User: The target is a 2'-5' RNA ligase family protein from Paracoccaceae.

Target sequence: MNTTSLVSVWLAPADPEATALQAEIDRIAGITGTEAFRPHVTLLGDIAVPRARLSQVLRDLARLPAPGPLVRDLAGEATRFRALYLDLAPCAGLAALRQRLEAALPEVALSDAFRPHLSLGYGNKAHARLGTERENLKGWTGKALRLGAVQLVRSAQDVPVADWQVLESHPLG

Starting minibinder: DDEESELAEYRRLKQRVRAIQRRMRRERRRLRALQDEDDDGGGGARSALEAATAADRAELKKLLAKLEQFQP

The two are predicted to dock like this:
């Protein structure tokens, strides 16, 4: 493993959606025998930026309004981390946050192929549930999902999901 | 297994991204140096370096798009 700084930037949904989404993540983890995690939308994953620098950037970023992208559909691929997720429509608020991060962190390469998503389950067993969960969760389609906090997170793909840790959470707006 | 293979590919892609970023930083430094040294027209050297940077930017874009598929 060669990761000297494994921090990520997440957006966290606001209540009451946060509680509802956590319940779905927990339910699916129970069915599939996998680890539950906090609901989030990743803005930047596993980047090598010193924590103190990123903390300052996030405090400044938090002055921007909370985005509320619409849920497009439940989707999933046969990969570990994109196995089962809410696909989110791009929106001006998310674009503004990404543009501000790009300006503040020129050393980080950001993809222009950003596709916002909120995972509900990881791994092949979660992916196998896609058909069933599309029916169970169809009420989410078209809902605006308010993302009320920006978070600095210790996570890495080689760290057990149960050990992922939100280090800082900054309310947006 | 499949999870170990996905992790290995992710690490390889991350390493390639970092290598390209370092090369692009070197290219930018060289471009600045060429501007500082020469008024007459290091156009050939400048043009070649600009082409290399454009190729690096295109490869970086491709790699970053692949990395999006690995984000939790």
């Amino acid at each position: 493993m060669n990761t000297t700084s494994l921090v990520s930037v997440w957006l966290a949904p606001a209540d009451p959606e946060a509680t509802a989404l956590q319940a779905e993540i927990d339910r699916i983890a129970g069915i599939t025998g996998t680890e539950a995690f906090r609901p989030h939308v990743t803005l930047l994953g596993d980047i090598a930026v010193p924590r103190a620098r990123l903390s300052q950037v996030l405090r400044d970023l938090a002055r921007l309004p909370a985005p509320g992208p619409l849920v497009r559909d439940l989707a999933g691929e046969a990969t570990r981390f994109r196995a089962l997720y809410l696909d989110l429509a791009p929106c001006a608020g998310l674009a503004a946050l990404r543009q501000r991060l790009e300006a503040a962190l020129p050393e980080v390469a950001l993809s222009d192929a950003f596709r916002p998503h909120l995972s509900l389950g990881y791994g092949n067993k979660a992916h196998a549930r896609l058909g069933t969960e599309r029916e169970n969760l169809k009420g989410w389609t078209g809902k605006a999902l308010r993302l009320g906090a920006v978070q600095l997170v210790r996570s890495a793909q080689d760290v057990p999901v149960a050990d992922w840790q939100v280090l800082e959470s900054h309310p947006l707006g | 297994d499949d999870e170990e293979s996905e992790l290995a590919e992710y690490r390889r892609l991350k390493q390639r991204v970092r290598a390209i970023q370092r090369r692009m930083r070197r290219e930018r430094r060289r471009l600045r140096a060429l501007q500082d040294e020469d008024d007459d027209g290091g156009g050939g050297a400048r043009s070649a370096l600009e082409a290399a940077t454009a190729a690096d930017r295109a490869e970086l874009k491709k790699l970053l798009a692949k990395l999006e598929q690995f984000q939790p």

Advisor: All structures and binding outcomes here are computed predictions, not measurements.

User: Does p.Leu60Gly + p.Lys61Arg retain, exceed or fall short of the binding of the starting design, our reference?

Advisor: It is predicted to fall far short. Binder Lys61 forms a salt bridge with target Asp112, whereas arginine only rests against it. Neither residue at position 60 makes steady contact, but glycine may destabilize the second helix. Either swap could be responsible.

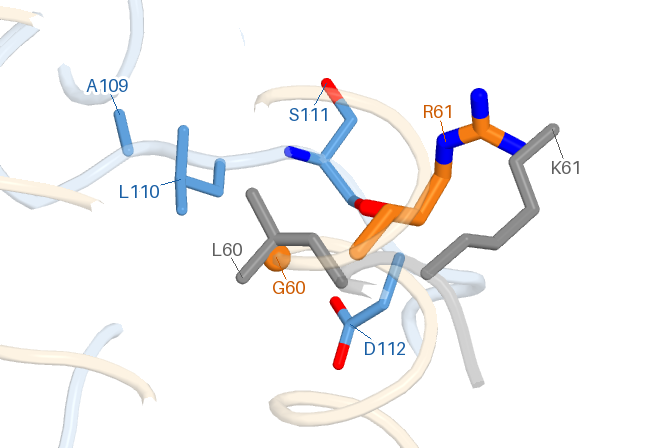
p.Leu60Gly + p.Lys61Arg near target Ala109 to Asp112, with old side chains gray, new ones orange and target residues blue. The close-ups each come from a single predicted structure, whose polar contacts are dashed; the text follows the consensus of the predictions, so the two can differ.

User: What does p.Lys14Gln + p.Leu64Arg do to binding?

Advisor: Predicted binding is about unchanged, so the reference stays. Binder position 14 loses its hydrogen bond to the backbone of target Asp46. Arg64 gains one to target Val108, and binder Arg57 pairs with target Glu102, so gains may offset losses.

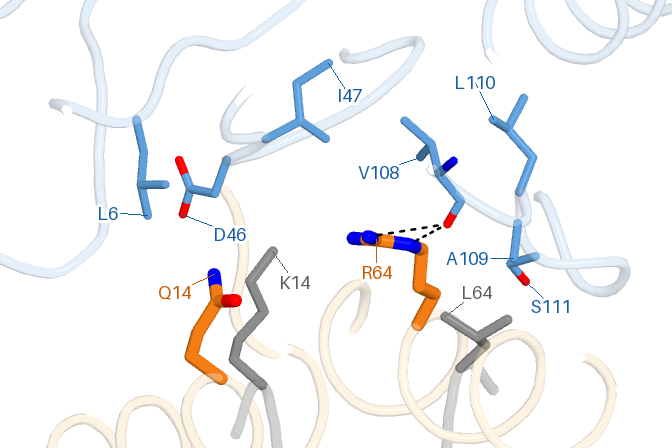
p.Lys14Gln + p.Leu64Arg with target Leu6, Asp46 and Val108 to Ser111.

User: Is p.Glu6Tyr + p.Gln71Arg a tighter or looser binder than the reference?

Advisor: Looser, as modelled. Binder Tyr6 lies against target Arg80 and Phe81 but lacks glutamate's hydrogen bond to the Arg80 backbone. In the binder's tail, Arg71 meets target Thr42 but loses a backbone bond to His117. The new packing apparently fails to compensate.

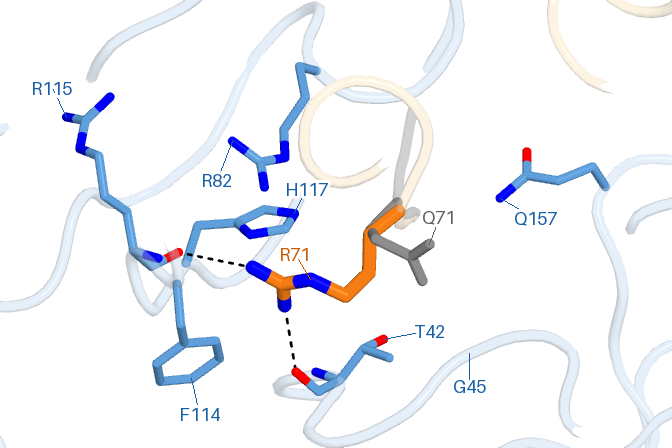
p.Gln71Arg with target Thr42, Arg82 and His117.

User: Does p.Arg11Val + p.Gln71Asn match the reference's binding?

Advisor: It roughly matches it in the prediction and is not carried forward. Binder Val11 gives up a salt bridge with target Asp158, which suggests that pairing is dispensable. Asn71 also loses the bond to target His117, so that loss alone is unlikely to explain the previous variant.

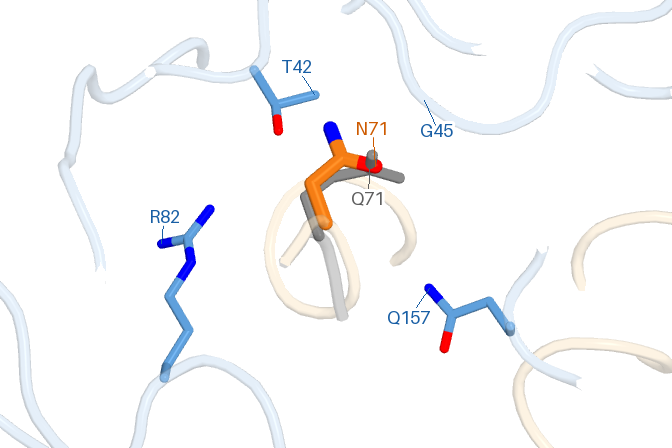
p.Gln71Asn with target Thr42, Gly45, Arg82 and Gln157.

User: How does p.Leu64Met + p.Pro72Met affect binding?

Advisor: Computed binding hardly moves, and the reference stands. Binder Met64 keeps leucine's contacts with target Ala109 and Ser111 and adds Leu110. Met72, like proline, nestles against target Phe81 and Trp164. Both sites seem to accept another nonpolar side chain.

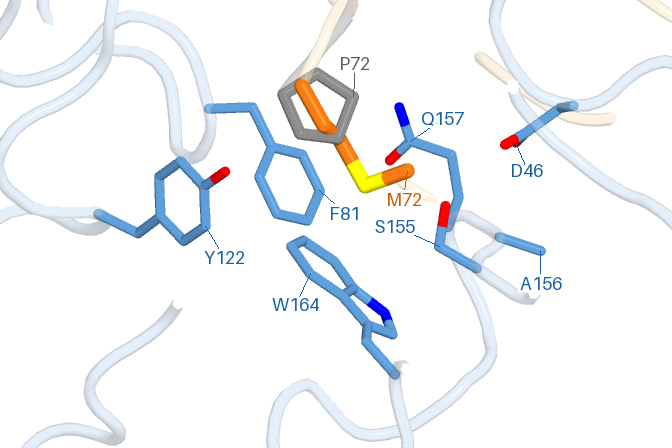
p.Pro72Met with target Phe81, Tyr122, Gln157 and Trp164.

User: Is p.Gln21Lys + p.Ala65Thr tighter or looser?

Advisor: Looser, by prediction. Both positions only graze the target before and after, so their own contacts explain little. Elsewhere, binder Lys14, Phe70 and Gln71 lose hydrogen bonds to target Asp46, Gln157 and His117, respectively.

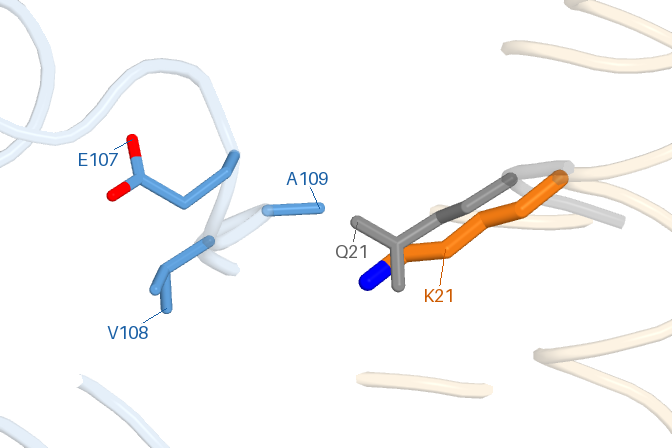
p.Gln21Lys with target Glu107, Val108 and Ala109.

User: Does p.Arg18Leu + p.Ala65Ser retain, exceed or fall short of the reference's binding?

Advisor: It is predicted to exceed it and becomes the reference. Binder Arg18 has no steady contact, while leucine brushes target Ala48. Ser65, like alanine, skims target Ser111 and Ala113. The clearer gains lie elsewhere: binder Lys14 and Gln21 now bond to the target backbone at Gly45 and Val108. The first helix may sit better, though neither swap can take sole credit.

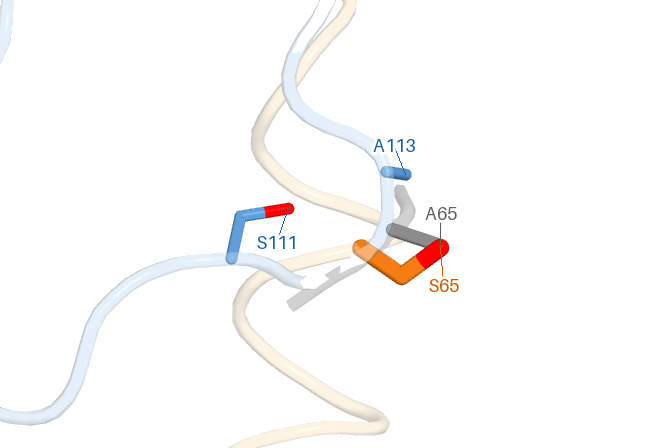
p.Ala65Ser with target Ser111 and Ala113.

User: What does p.Gln21Glu + p.Gln71Lys do to this new reference?

Advisor: It impairs predicted binding. Binder Gln21 can donate a hydrogen bond to the backbone of target Val108; glutamate cannot, and it brings negative charge near target Glu107. Binder Lys71 gains a bond to target Gly45 while binder Lys14 loses its own, hinting at competition.

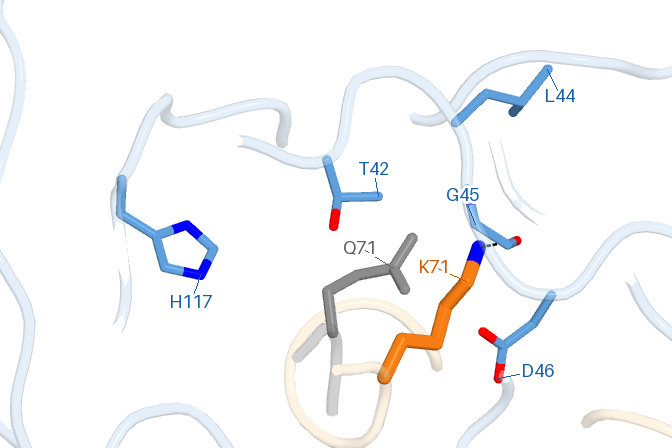
p.Gln71Lys with target Thr42, Gly45 and Asp46.

User: Does p.Lys14Glu + p.Gln21Ser bind more tightly or more loosely?

Advisor: Far more loosely, in the model. Neither new residue holds a steady contact, so the bonds to the target backbone at Gly45, Asp46 and Val108 disappear. Serine is probably too short, and target Asp46 may repel glutamate.

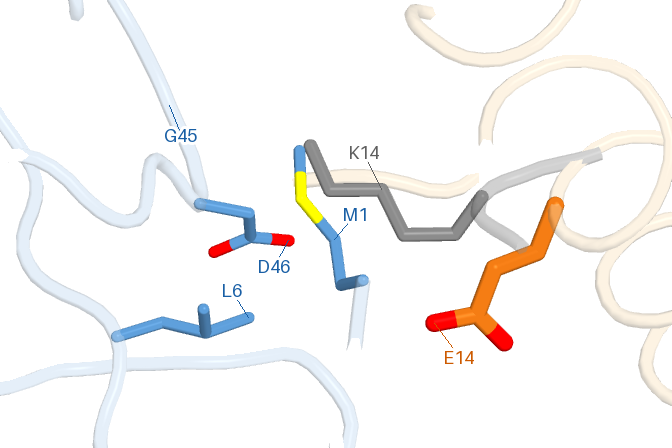
p.Lys14Glu with target Leu6, Gly45 and Asp46.

User: How does p.Leu7Lys + p.Arg28Asn measure up to the reference?

Advisor: Its predicted binding falls short. Binder position 7 only skims target Gln157 either way. Arg28 lies against target Pro106 and forms a salt bridge with Glu107, whereas the shorter, neutral asparagine scarcely reaches Pro106. Binder Lys14 and Gln21 each lose a hydrogen bond too.

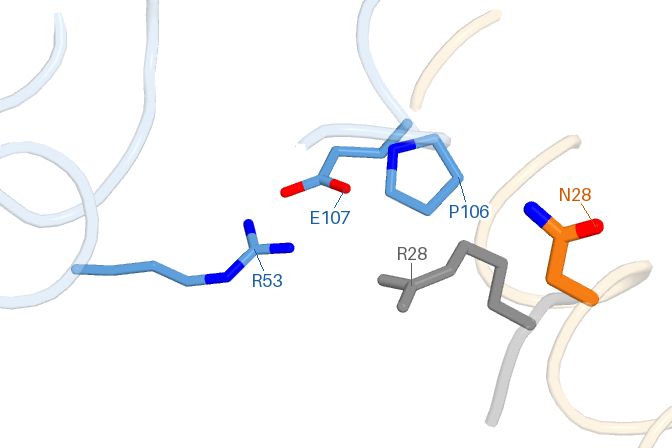
p.Arg28Asn with target Arg53, Pro106 and Glu107.

User: Explain what p.Glu6Thr + p.Arg28Asn does to binding.

Advisor: It is expected to impair it greatly. Binder Asn28 again lacks the salt bridge, and Thr6 loses glutamate's hold on target Thr79 and Arg80. The larger drop with the same swap at position 28 suggests that Glu6 matters.

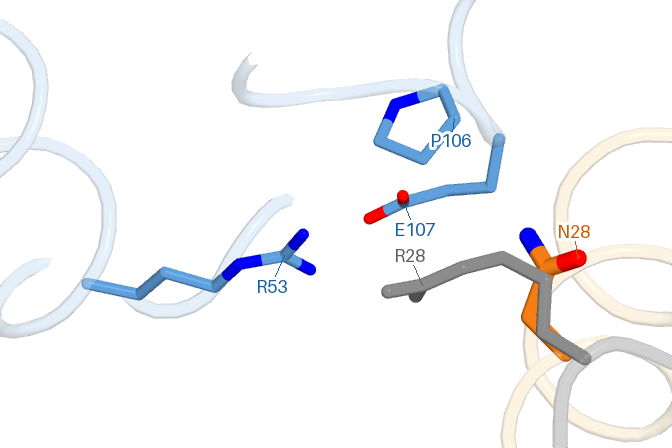
p.Arg28Asn beside target Arg53, Pro106 and Glu107.

User: Relative to the reference, is p.Gln21Phe + p.Arg25His tighter or looser?

Advisor: Looser, as computed. Binder Phe21 covers target Glu107 to Ala109, but its ring cannot replace the hydrogen bond to Val108. His25 loses arginine's bond to the backbone of target Ala48 and its contact with Glu107. Aromatic bulk seems a poor substitute here.

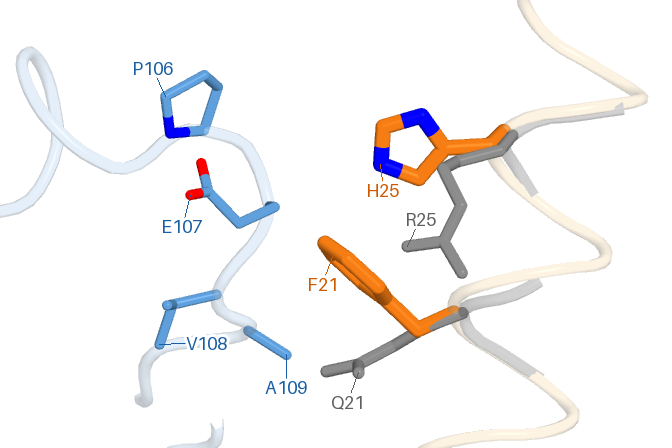
p.Gln21Phe + p.Arg25His near target Pro106 to Ala109, with the old binder laid onto the new pose.

User: Does p.Met24Arg + p.Arg25Lys retain, exceed or fall short of the reference's binding?

Advisor: It retains about the same predicted binding and is not adopted. Binder Arg24 keeps methionine's contact with target Glu107 and adds hydrogen bonds to the backbone there and at Pro106. Lys25 loses the bond to target Ala48, so the swaps may cancel out.

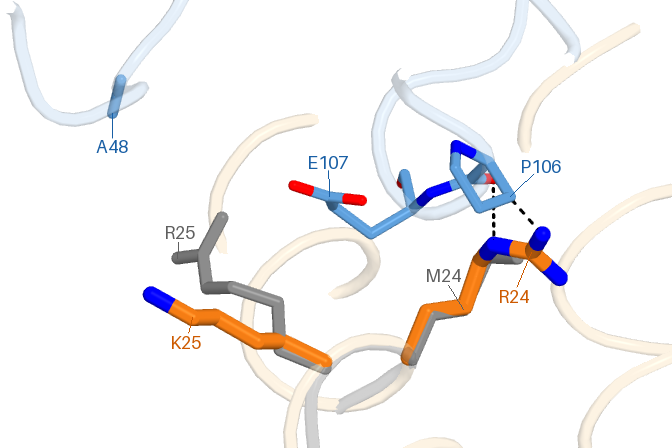
p.Met24Arg + p.Arg25Lys with target Ala48, Pro106 and Glu107.

User: What is the effect of p.Lys61Asn + p.Leu64Ala?

Advisor: It weakens modelled binding. In the reference, binder Lys61 forms salt bridges with target Glu102 and Asp112 and bonds to the Leu110 backbone. Asparagine loses all three, probably for lack of charge and reach. The small Ala64 still meets target Ala109 and Ser111 but misses Leu110.

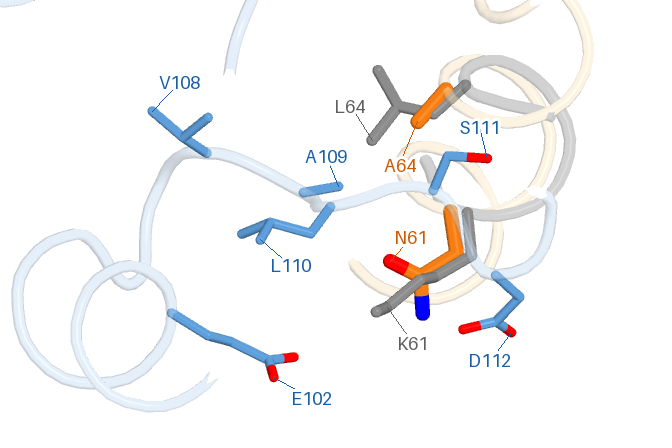
p.Lys61Asn + p.Leu64Ala with target Glu102 and Val108 to Asp112.

User: Is p.Met24Ile + p.Arg57Tyr a tighter or looser binder?

Advisor: Tighter, by prediction, and it becomes the reference. Binder Ile24 keeps the contact with target Glu107. Tyr57 gives up a salt bridge with target Glu102 but preserves the bond to the Pro106 backbone and now rests on that proline, a favorable partner for aromatic rings. Binder Arg25 gains a salt bridge with target Glu107, despite nearing the target's positive Arg53. The two swaps' contributions cannot be separated.

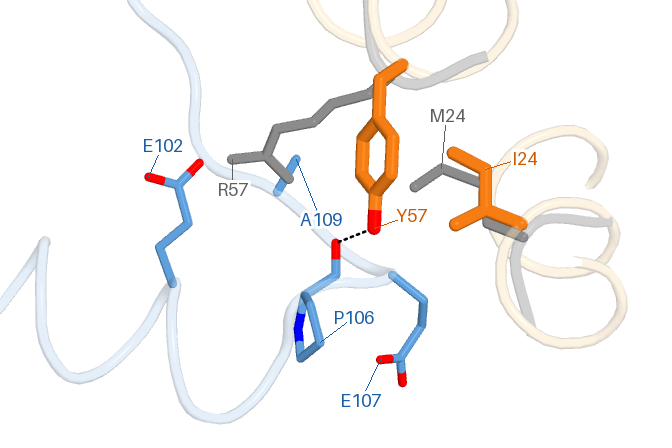
p.Met24Ile + p.Arg57Tyr with target Glu102, Pro106 and Glu107.

User: Which design is best overall?

Advisor: The one carrying p.Arg18Leu + p.Met24Ile + p.Arg57Tyr + p.Ala65Ser. It is predicted to bind far better than the start, with a confidently modelled interface.

Final sequence: DDEESELAEYRRLKQRVLAIQRRIRRERRRLRALQDEDDDGGGGARSALEAATAADYAELKKLLSKLEQFQP

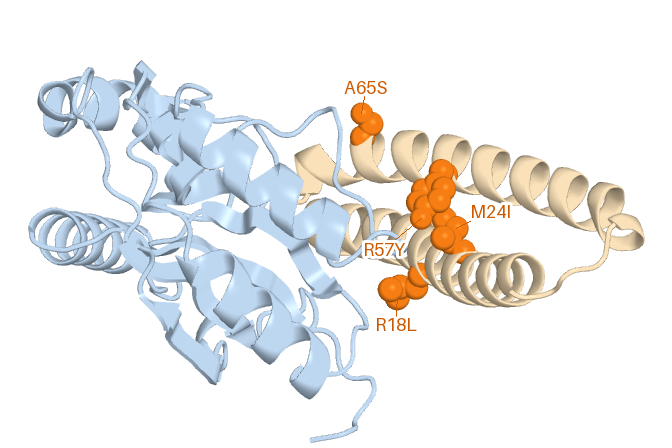
The final complex, with the target pale blue, the binder pale orange and side chains that differ from the start as orange spheres.

User: What does this target want from a binder?

Advisor: The predictions favor long polar side chains that reach its backbone and acidic residues, though paired swaps make each preference an inference. On the binder's first helix, that means Glu6 for target Arg80, Lys14 for target Gly45 and Asp46, Gln21 for target Val108, and arginines at 25 and 28 by target Pro106 and Glu107. On the second, it means Lys61 between target Glu102 and Asp112.

They also favor nonpolar or aromatic packing around these bonds: binder Leu18, Ile24, Tyr57 and Leu64 against target Leu6, Glu107, Pro106 and Leu110, respectively, and proline or methionine at binder position 72 against target Phe81 and Trp164.

They disfavor replacing binder Glu6, Gln21 or Lys61, shortening Arg28 to asparagine, and placing negative charge at 14 or positive charge at 71. Histidine at 25, glycine at 60 and alanine at 64 also appear only in variants with weaker predicted binding.